# Antibody Fv variants at a strand-and-loop site on Hfq

A phenylalanine projects from a β-strand at the centre of this site on Hfq, an RNA-binding protein from Bacillota. Beside it lie a polar loop and a short helical segment.

Target sequence: MSKSINIQDTFLNHLRKDSVPVTVYLTNGFQIRGVVRAFDNFTIVIESEGRQQMIYKHAISTFTPQRSISLMPDSGAES

Starting Fv: VH: EVTLKESGPALVKPTQTLTLTCTFSGFSLSSYGYAVGWIRQPPGKALEWLANIFANHPNLYNPSLKNRLTISKDTSKNQVVLTMTNMDPVDTATYYCARFDNIFRAVWGQGTMVTVSS VL: DIQMTQSPSSLSASVGDRVTITCLASEDIHLYLAWYQQKPGKAPKLLIYAASNLESGVPSRFSGSGSGTDYTLTISSLQPEDFATYYCQQLLKPPFTFGGGTKVEIK

Folding the sequences together gives this model.
Amino acid sequence: MSKSINIQDTFLNHLRKDSVPVTVYLTNGFQIRGVVRAFDNFTIVIESEGRQQMIYKHAISTFTPQRSISLMPDSGAES
Amino acid sequence: EVTLKESGPALVKPTQTLTLTCTFSGFSLSSYGYAVGWIRQPPGKALEWLANIFANHPNLYNPSLKNRLTISKDTSKNQVVLTMTNMDPVDTATYYCARFDNIFRAVWGQGTMVTVSS
Amino acid sequence: DIQMTQSPSSLSASVGDRVTITCLASEDIHLYLAWYQQKPGKAPKLLIYAASNLESGVPSRFSGSGSGTDYTLTISSLQPEDFATYYCQQLLKPPFTFGGGTKVEIK
Repeated sequence: MSKSINIQDTFLNHLRKDSVPVTVYLTNGFQIRGVVRAFDNFTIVIESEGRQQMIYKHAISTFTPQRSISLMPDSGAES
Repeated sequence: EVTLKESGPALVKPTQTLTLTCTFSGFSLSSYGYAVGWIRQPPGKALEWLANIFANHPNLYNPSLKNRLTISKDTSKNQVVLTMTNMDPVDTATYYCARFDNIFRAVWGQGTMVTVSS
Repeated sequence: DIQMTQSPSSLSASVGDRVTITCLASEDIHLYLAWYQQKPGKAPKLLIYAASNLESGVPSRFSGSGSGTDYTLTISSLQPEDFATYYCQQLLKPPFTFGGGTKVEIK
């Protein structure tokens, strides 16, 4: 069954699935470093320093993973 | 046990440059999770944000005062310095420094009153 | 720039009254709002961060609510020590503007 590629969802799912450390740069100049735990169309939940924080996507300037990830769906064998 | 203290001249003449120092303890600006900001309050009036400095982000300035403000830091001394050029009597205010963390909680210094007059 | 319109500018109330103070933002600030209390001659003190979170050591009679552009600080039962001026601040993007303040006086 073919899937359309949604780059944002694919990117966020890889980060969440693999617990990839990320840096989130906010429009107010702050950065949050942690792991994506959840997201929806409007928000992202980051766990940082043992605490979860919901970030509104419109408050994000830049989203930087600590390592490269694949943007292709199912790009590697998952098991 | 986060503390901040403002220091600088209490009296400045019109056209002179104001230099204020914020000395703090209990956190470091070598850490990405904090900012130090400057806020002023003219007597009997509302608070006005001036500038923020971070560990790893360009400085932010109130655009209504751009060209007059410079903020800098000396991380080894736990100090932040604000410079404001071409002072005018309307700039008479109490000047505060404050630490903001990455969930935007502020801890304020006690403030320092700066009077601009001949 | 995001403008913060705070109302009322002043109010008088009796001890025990419920007091509400509002801030209207000129655009959606997505809960990036703080409330401060300032007593005469003192620095502002944080009460509420991220619109609704009570800062440690702040009495539970203080609460924050709202979303989008409309935000409210509530004091459920006013106490004599609550005589102060209250400010909101948006923290979404620079310039990080404050409301004009609300002076609360005890009758």

All structures and binding effects described here are computed, not measured. Binder residues are labelled VH or VL, and numbering is sequential along each chain rather than by an antibody scheme. Each step mutates the baseline, the best design so far.

## 1. VH Ala35→Thr/VL Phe96→Ser

VH Ala35 rests against Hfq Phe30, and VL Phe96 against Hfq Asn28. This variant is predicted to be a far weaker binder than the baseline. No reliable binding geometry emerges. Crowding by threonine, loss of the aromatic ring, or both could be responsible.

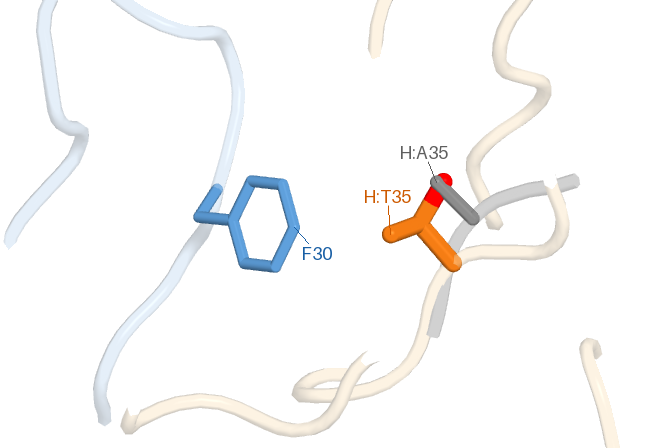
VH Ala35→Thr beside Hfq Phe30, with the old side chain gray, the new one orange and the target blue. In every panel, a dashed line is a polar contact in that particular model; a bond that most other predictions lack is treated as absent in the text.

## 2. VH Gly33→Leu

VH Gly33, in CDR-H1, only grazes Hfq Phe30. Leucine tends to improve predicted binding and enters the baseline. Its own contact is equally marginal, but VH Asn102 gains a hydrogen bond to the Hfq Gln31 backbone. Replacing flexible glycine may steady the neighbouring loops.

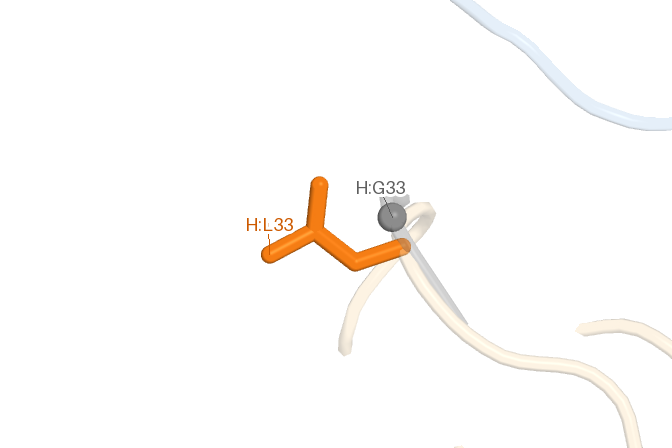
VH Gly33→Leu, with no Hfq residue near enough to draw.

## 3. VL His30→Tyr

VL His30, in CDR-L1, lies against Hfq Tyr56 and His58. Of the baseline and this variant, the better predicted binder is the variant, which is carried forward. Tyrosine meets the same partners, and its larger ring may cover this aromatic patch more fully.

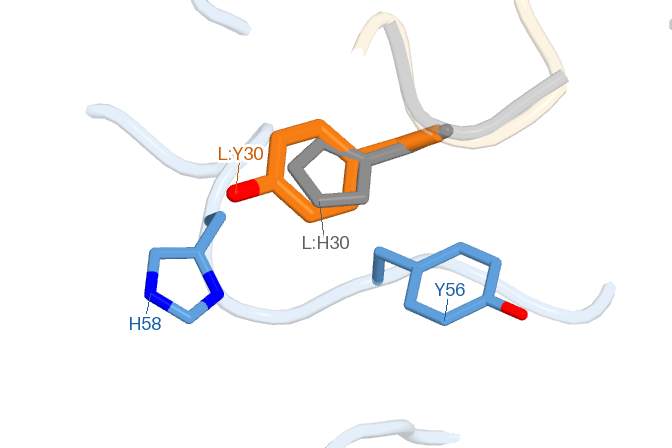
VL His30→Tyr with Hfq Tyr56 and His58.

## 4. VH Asn102→Ala

VH Asn102, in CDR-H3, contacts Hfq Phe30 and hydrogen-bonds to the Gln31 backbone. The alanine variant is likely a poorer binder than the baseline, according to the prediction. Alanine still meets Phe30, but lacks the bonding amide, which probably explains the decline. VH Phe104 also loses contact with Hfq Leu26.

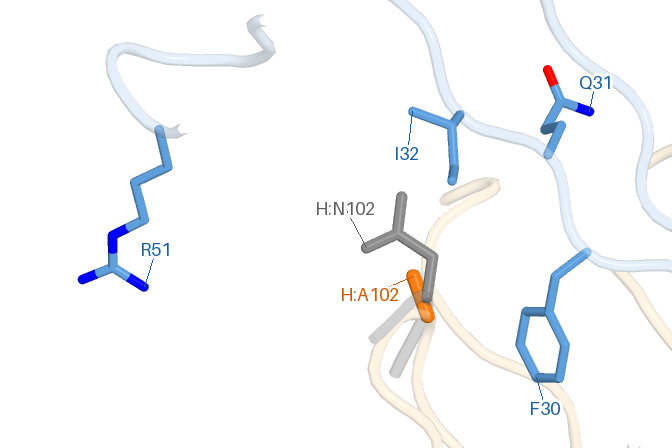
VH Asn102→Ala with Hfq Phe30, Gln31, Ile32 and Arg51.

## 5. VL Tyr30→Leu

VL Tyr30 covers Hfq Tyr56 and His58. With leucine present, modelled binding appears essentially unaffected, and tyrosine stays. Leucine keeps both partners and adds Hfq Ala59, while VH Phe104 loses Hfq Asn28. Hydrophobic bulk seems to matter more here than aromaticity.

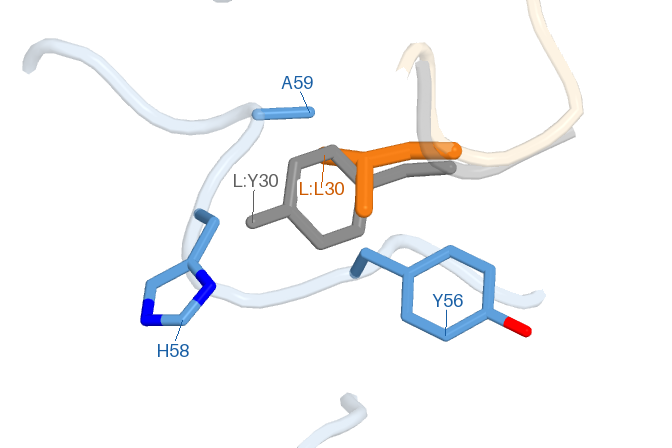
VL Tyr30→Leu with Hfq Tyr56, His58 and Ala59.

## 6. VH Asp101→Gly/Arg105→Met

VH Asp101 brushes Hfq Phe30, while VH Arg105 has no persistent target contact. With both replaced, predicted binding goes down sharply.

Neither new residue holds a contact, and the Fv shifts. VH Asn102 trades Hfq Phe30 and the Gln31 hydrogen bond for Ile32. VH Tyr32 loses Hfq Gln31, and VH Leu33 picks up Gln31 and Arg33. The charged residues may support the shape of CDR-H3, although their effects are not separated here.

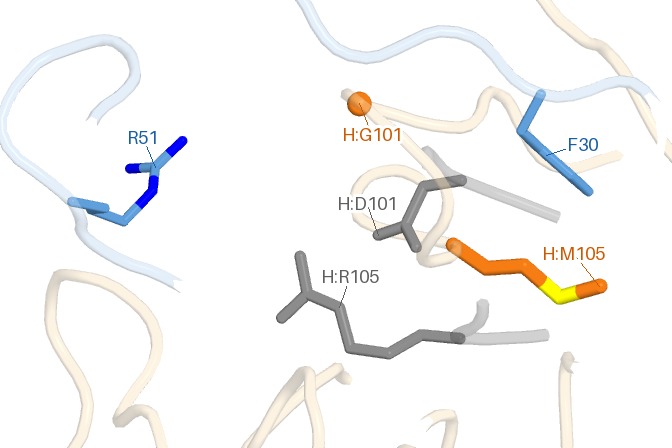
VH Asp101→Gly/Arg105→Met with Hfq Phe30 and Arg51.

## 7. VH Leu33→Pro

VH Leu33 sits at the fringe of Hfq Phe30. The proline variant is a weaker predicted binder than the baseline. Proline remains peripheral and VH Asn102 gains Hfq Ile32, so the contacts do not explain the loss. The loop may prefer moderate restraint to either glycine's freedom or proline's fixed backbone angle.

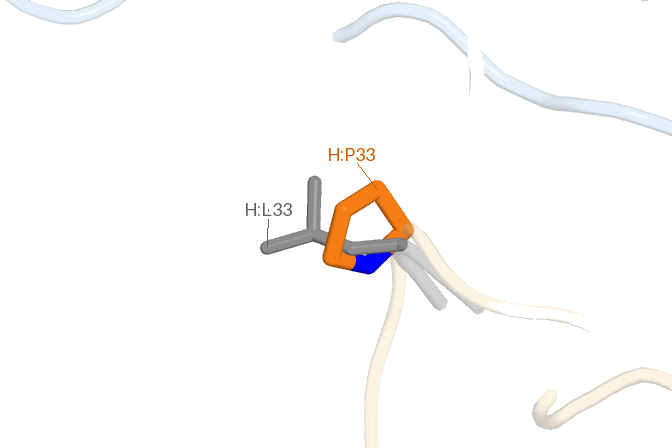
VH Leu33→Pro, with no Hfq residue within drawing range.

## 8. VL Leu92→Gln

VL Leu92, in CDR-L3, touches Hfq Ala59, and its backbone hydrogen-bonds to Hfq Thr27 and Asn28. Glutamine tends to worsen computed binding. It keeps the backbone bond to Thr27 and adds another bond there, but loses Asn28 and Ala59. The extra polar interaction apparently cannot repay those losses.

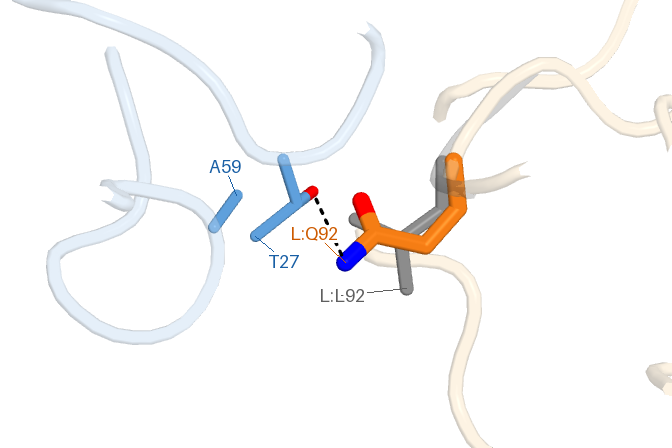
VL Leu92→Gln with Hfq Thr27 and Ala59.

## 9. VH Phe54→Gly

VH Phe54, in CDR-H2, lies across Hfq Gly29 and Phe30. Between the baseline and the glycine variant, the better predicted binder is the baseline, by a wide margin. The variant cannot be placed on Hfq with confidence, suggesting that the ring anchors the complex.

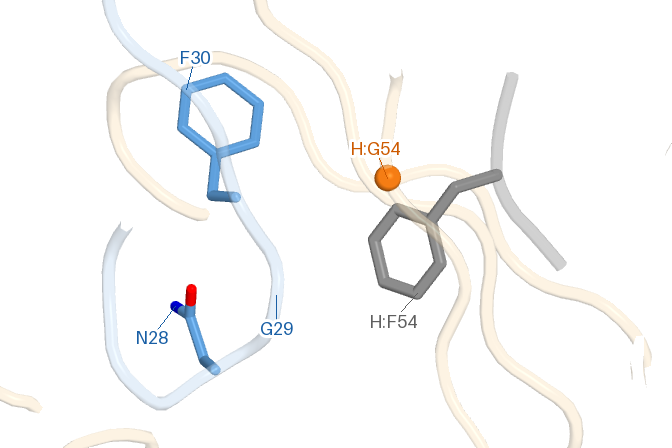
VH Phe54→Gly with Hfq Asn28, Gly29 and Phe30.

## 10. VH Asp101→Arg

This mutation reverses the charge of VH Asp101, which only skims Hfq Phe30. The variant is expected to bind more poorly than the baseline.

Arginine just reaches Hfq Glu49, and the Fv moves. New contacts join VH Leu33, Asn56 and Asn102 to Hfq Arg33, Tyr25 and Ile32, respectively. As in step 6, VH Tyr32 loses Hfq Gln31, and VH Asn102 loses Phe30 and its hydrogen bond. The repetition suggests that aspartate helps position CDR-H3.

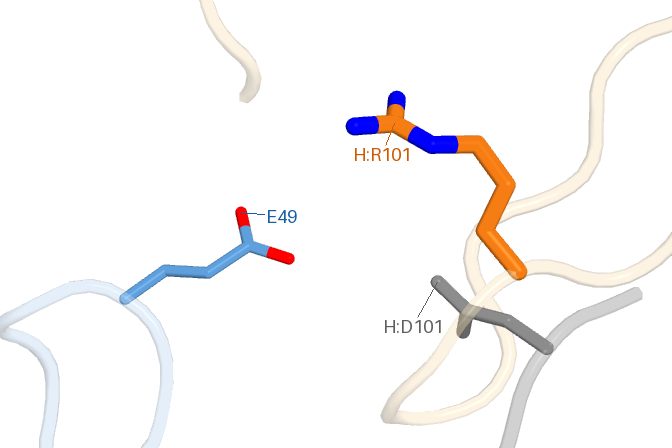
VH Asp101→Arg near Hfq Glu49, with the old binder superimposed on the new pose.

## 11. VH Phe100→Tyr

VH Phe100 leans on Hfq Phe30. In the presence of tyrosine, predicted binding appears about the same, and the baseline stands. The contact persists, so the shared ring presumably does the work and the hydroxyl is simply tolerated.

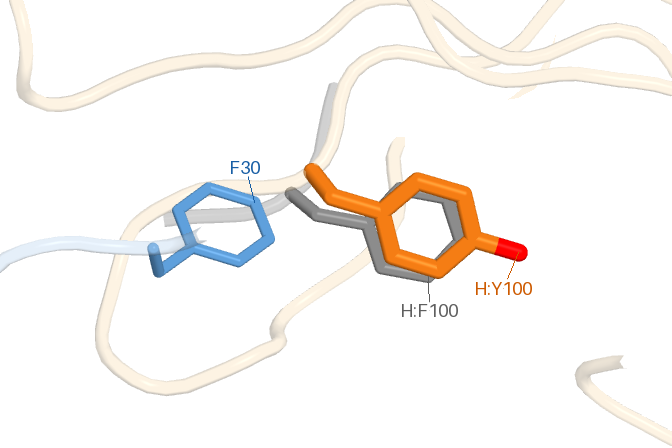
VH Phe100→Tyr with Hfq Phe30.

## 12. VH Phe54→Arg

Arginine replaces the VH ring that covers Hfq Gly29 and Phe30. Computed binding goes down steeply. Arginine keeps both contacts and hydrogen-bonds to the Gly29 backbone, but VH Asn102 loses Hfq Phe30 and its bond to Gln31. Together with step 9, this suggests a need for a flat, nonpolar surface that a flexible, charged side chain cannot supply.

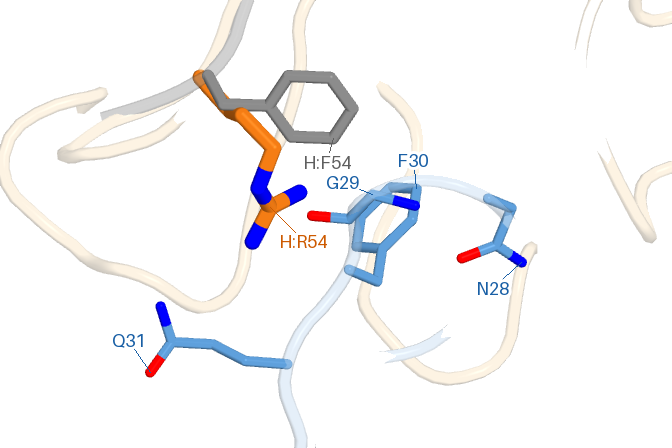
VH Phe54→Arg with Hfq Asn28, Gly29, Phe30 and Gln31.

## 13. VH Tyr32→Asp

VH Tyr32 lies along Hfq Gln31 and Arg33. The aspartate variant is modelled as a weaker binder than the baseline. It forms a salt bridge with Arg33, and VL Tyr30 gains a hydrogen bond to Hfq His58. However, both the ring's contact with Gln31 and the VH Asn102 hydrogen bond disappear. The salt bridge, which carries a desolvation cost, probably cannot compensate.

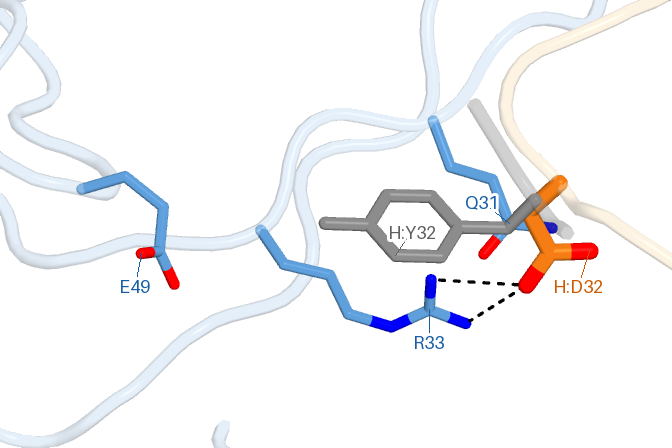
VH Tyr32→Asp with Hfq Gln31, Arg33 and Glu49.

## 14. VH Ala35→Gly/Phe104→Gln

VH Ala35 contacts Hfq Phe30, while VH Phe104 spans Hfq Leu26, Asn28 and Phe30. The pair of mutations tends to improve predicted binding, and both join the baseline. The new residues touch those partners only lightly, so the contacts do not explain the gain. Relief of crowding around Phe30 is possible, but neither mutation can be credited alone.

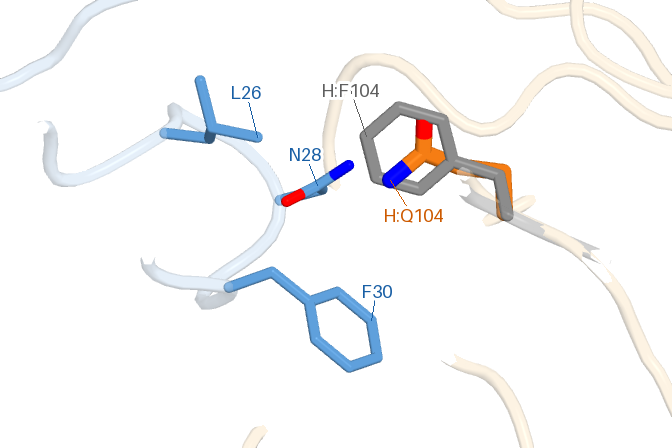
VH Phe104→Gln with Hfq Leu26, Asn28 and Phe30.

## 15. VH Tyr32→Gly

Glycine removes the VH side chain that meets Hfq Gln31 and Arg33. Of the two designs, the baseline is by far the better predicted binder. Glycine makes no lasting contact, VH Asn102 switches its hydrogen bond from Hfq Gln31 to Gln53, and VL Leu91 loses its backbone bond to Hfq Asn28. Consistent with step 13, the ring seems to help seat the wider interface.

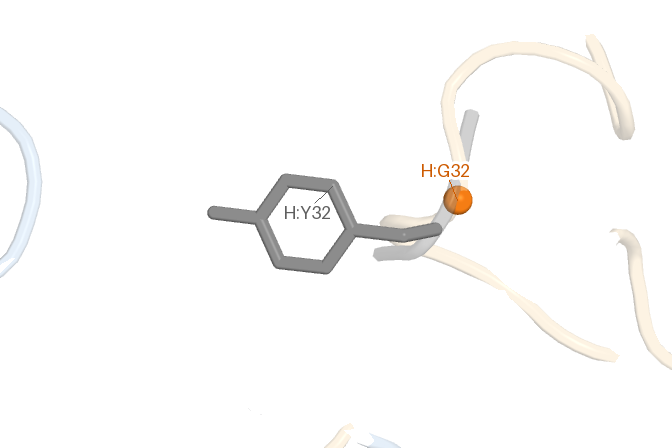
VH Tyr32→Gly, with the old binder superimposed on the new pose and no Hfq residue near enough to draw.

## 16. VH Ile103→Ser/VL Leu92→Thr

VH Ile103 grazes Hfq Arg51 and Gln53, while VL Leu92 engages Hfq Thr27, Asn28 and Ala59. The prediction makes this variant likely a poorer binder than the baseline. Serine retains only a faint Gln53 contact, and threonine keeps both backbone bonds but misses Ala59. That loss echoes step 8, although either mutation could be responsible.

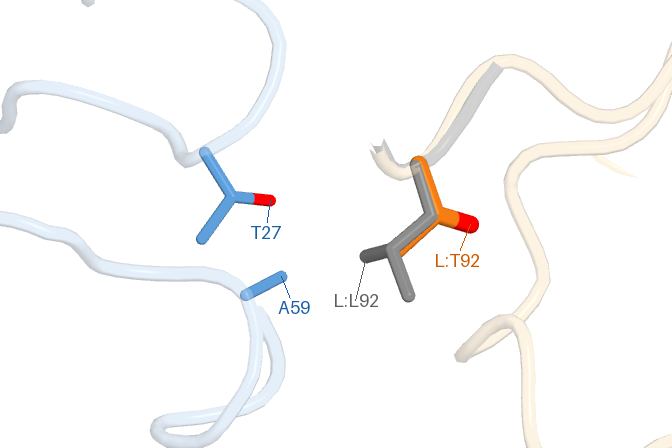
VL Leu92→Thr with Hfq Thr27 and Ala59.

## The resulting design and what Hfq favors

The best design carries VH Gly33→Leu/Ala35→Gly/Phe104→Gln and VL His30→Tyr. It is predicted to bind far better than the start, with moderate confidence in the modelled interface.

Final Fv: VH: EVTLKESGPALVKPTQTLTLTCTFSGFSLSSYLYGVGWIRQPPGKALEWLANIFANHPNLYNPSLKNRLTISKDTSKNQVVLTMTNMDPVDTATYYCARFDNIQRAVWGQGTMVTVSS VL: DIQMTQSPSSLSASVGDRVTITCLASEDIYLYLAWYQQKPGKAPKLLIYAASNLESGVPSRFSGSGSGTDYTLTISSLQPEDFATYYCQQLLKPPFTFGGGTKVEIK

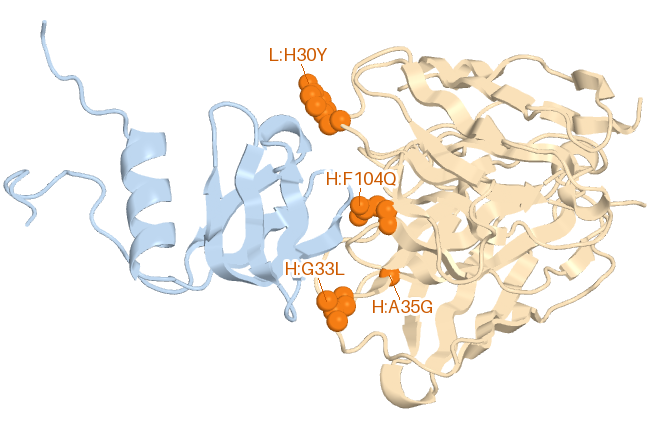
The final complex, with Hfq pale blue, the Fv pale orange and side chains that differ from the start as orange spheres.

The predictions favor aromatic rings at VH 54 and VH 100 around Hfq Phe30, with phenylalanine or tyrosine serving at the latter, and tyrosine at VH 32 along Hfq Gln31 and Arg33. They also favor asparagine at VH 102: every variant that loses its bond to the Gln31 backbone fares worse. Around this core, the preferred VH residues are Leu33, Asp101 and the combination of Gly35 with Gln104.

In VL, the predictions favor tyrosine or leucine at position 30 against Hfq Tyr56 and His58, and leucine at 92 against Hfq Ala59. Backbone bonds from VL 91 and 92 hold the Hfq Thr27–Asn28 loop, with VL Phe96 alongside.

The changes to avoid are glycine or charged replacements for the rings at VH 32 and 54, proline at VH 33, and charge reversal at VH 101. In these models, a new hydrogen bond or salt bridge does not make up for disrupted packing and lost backbone bonds.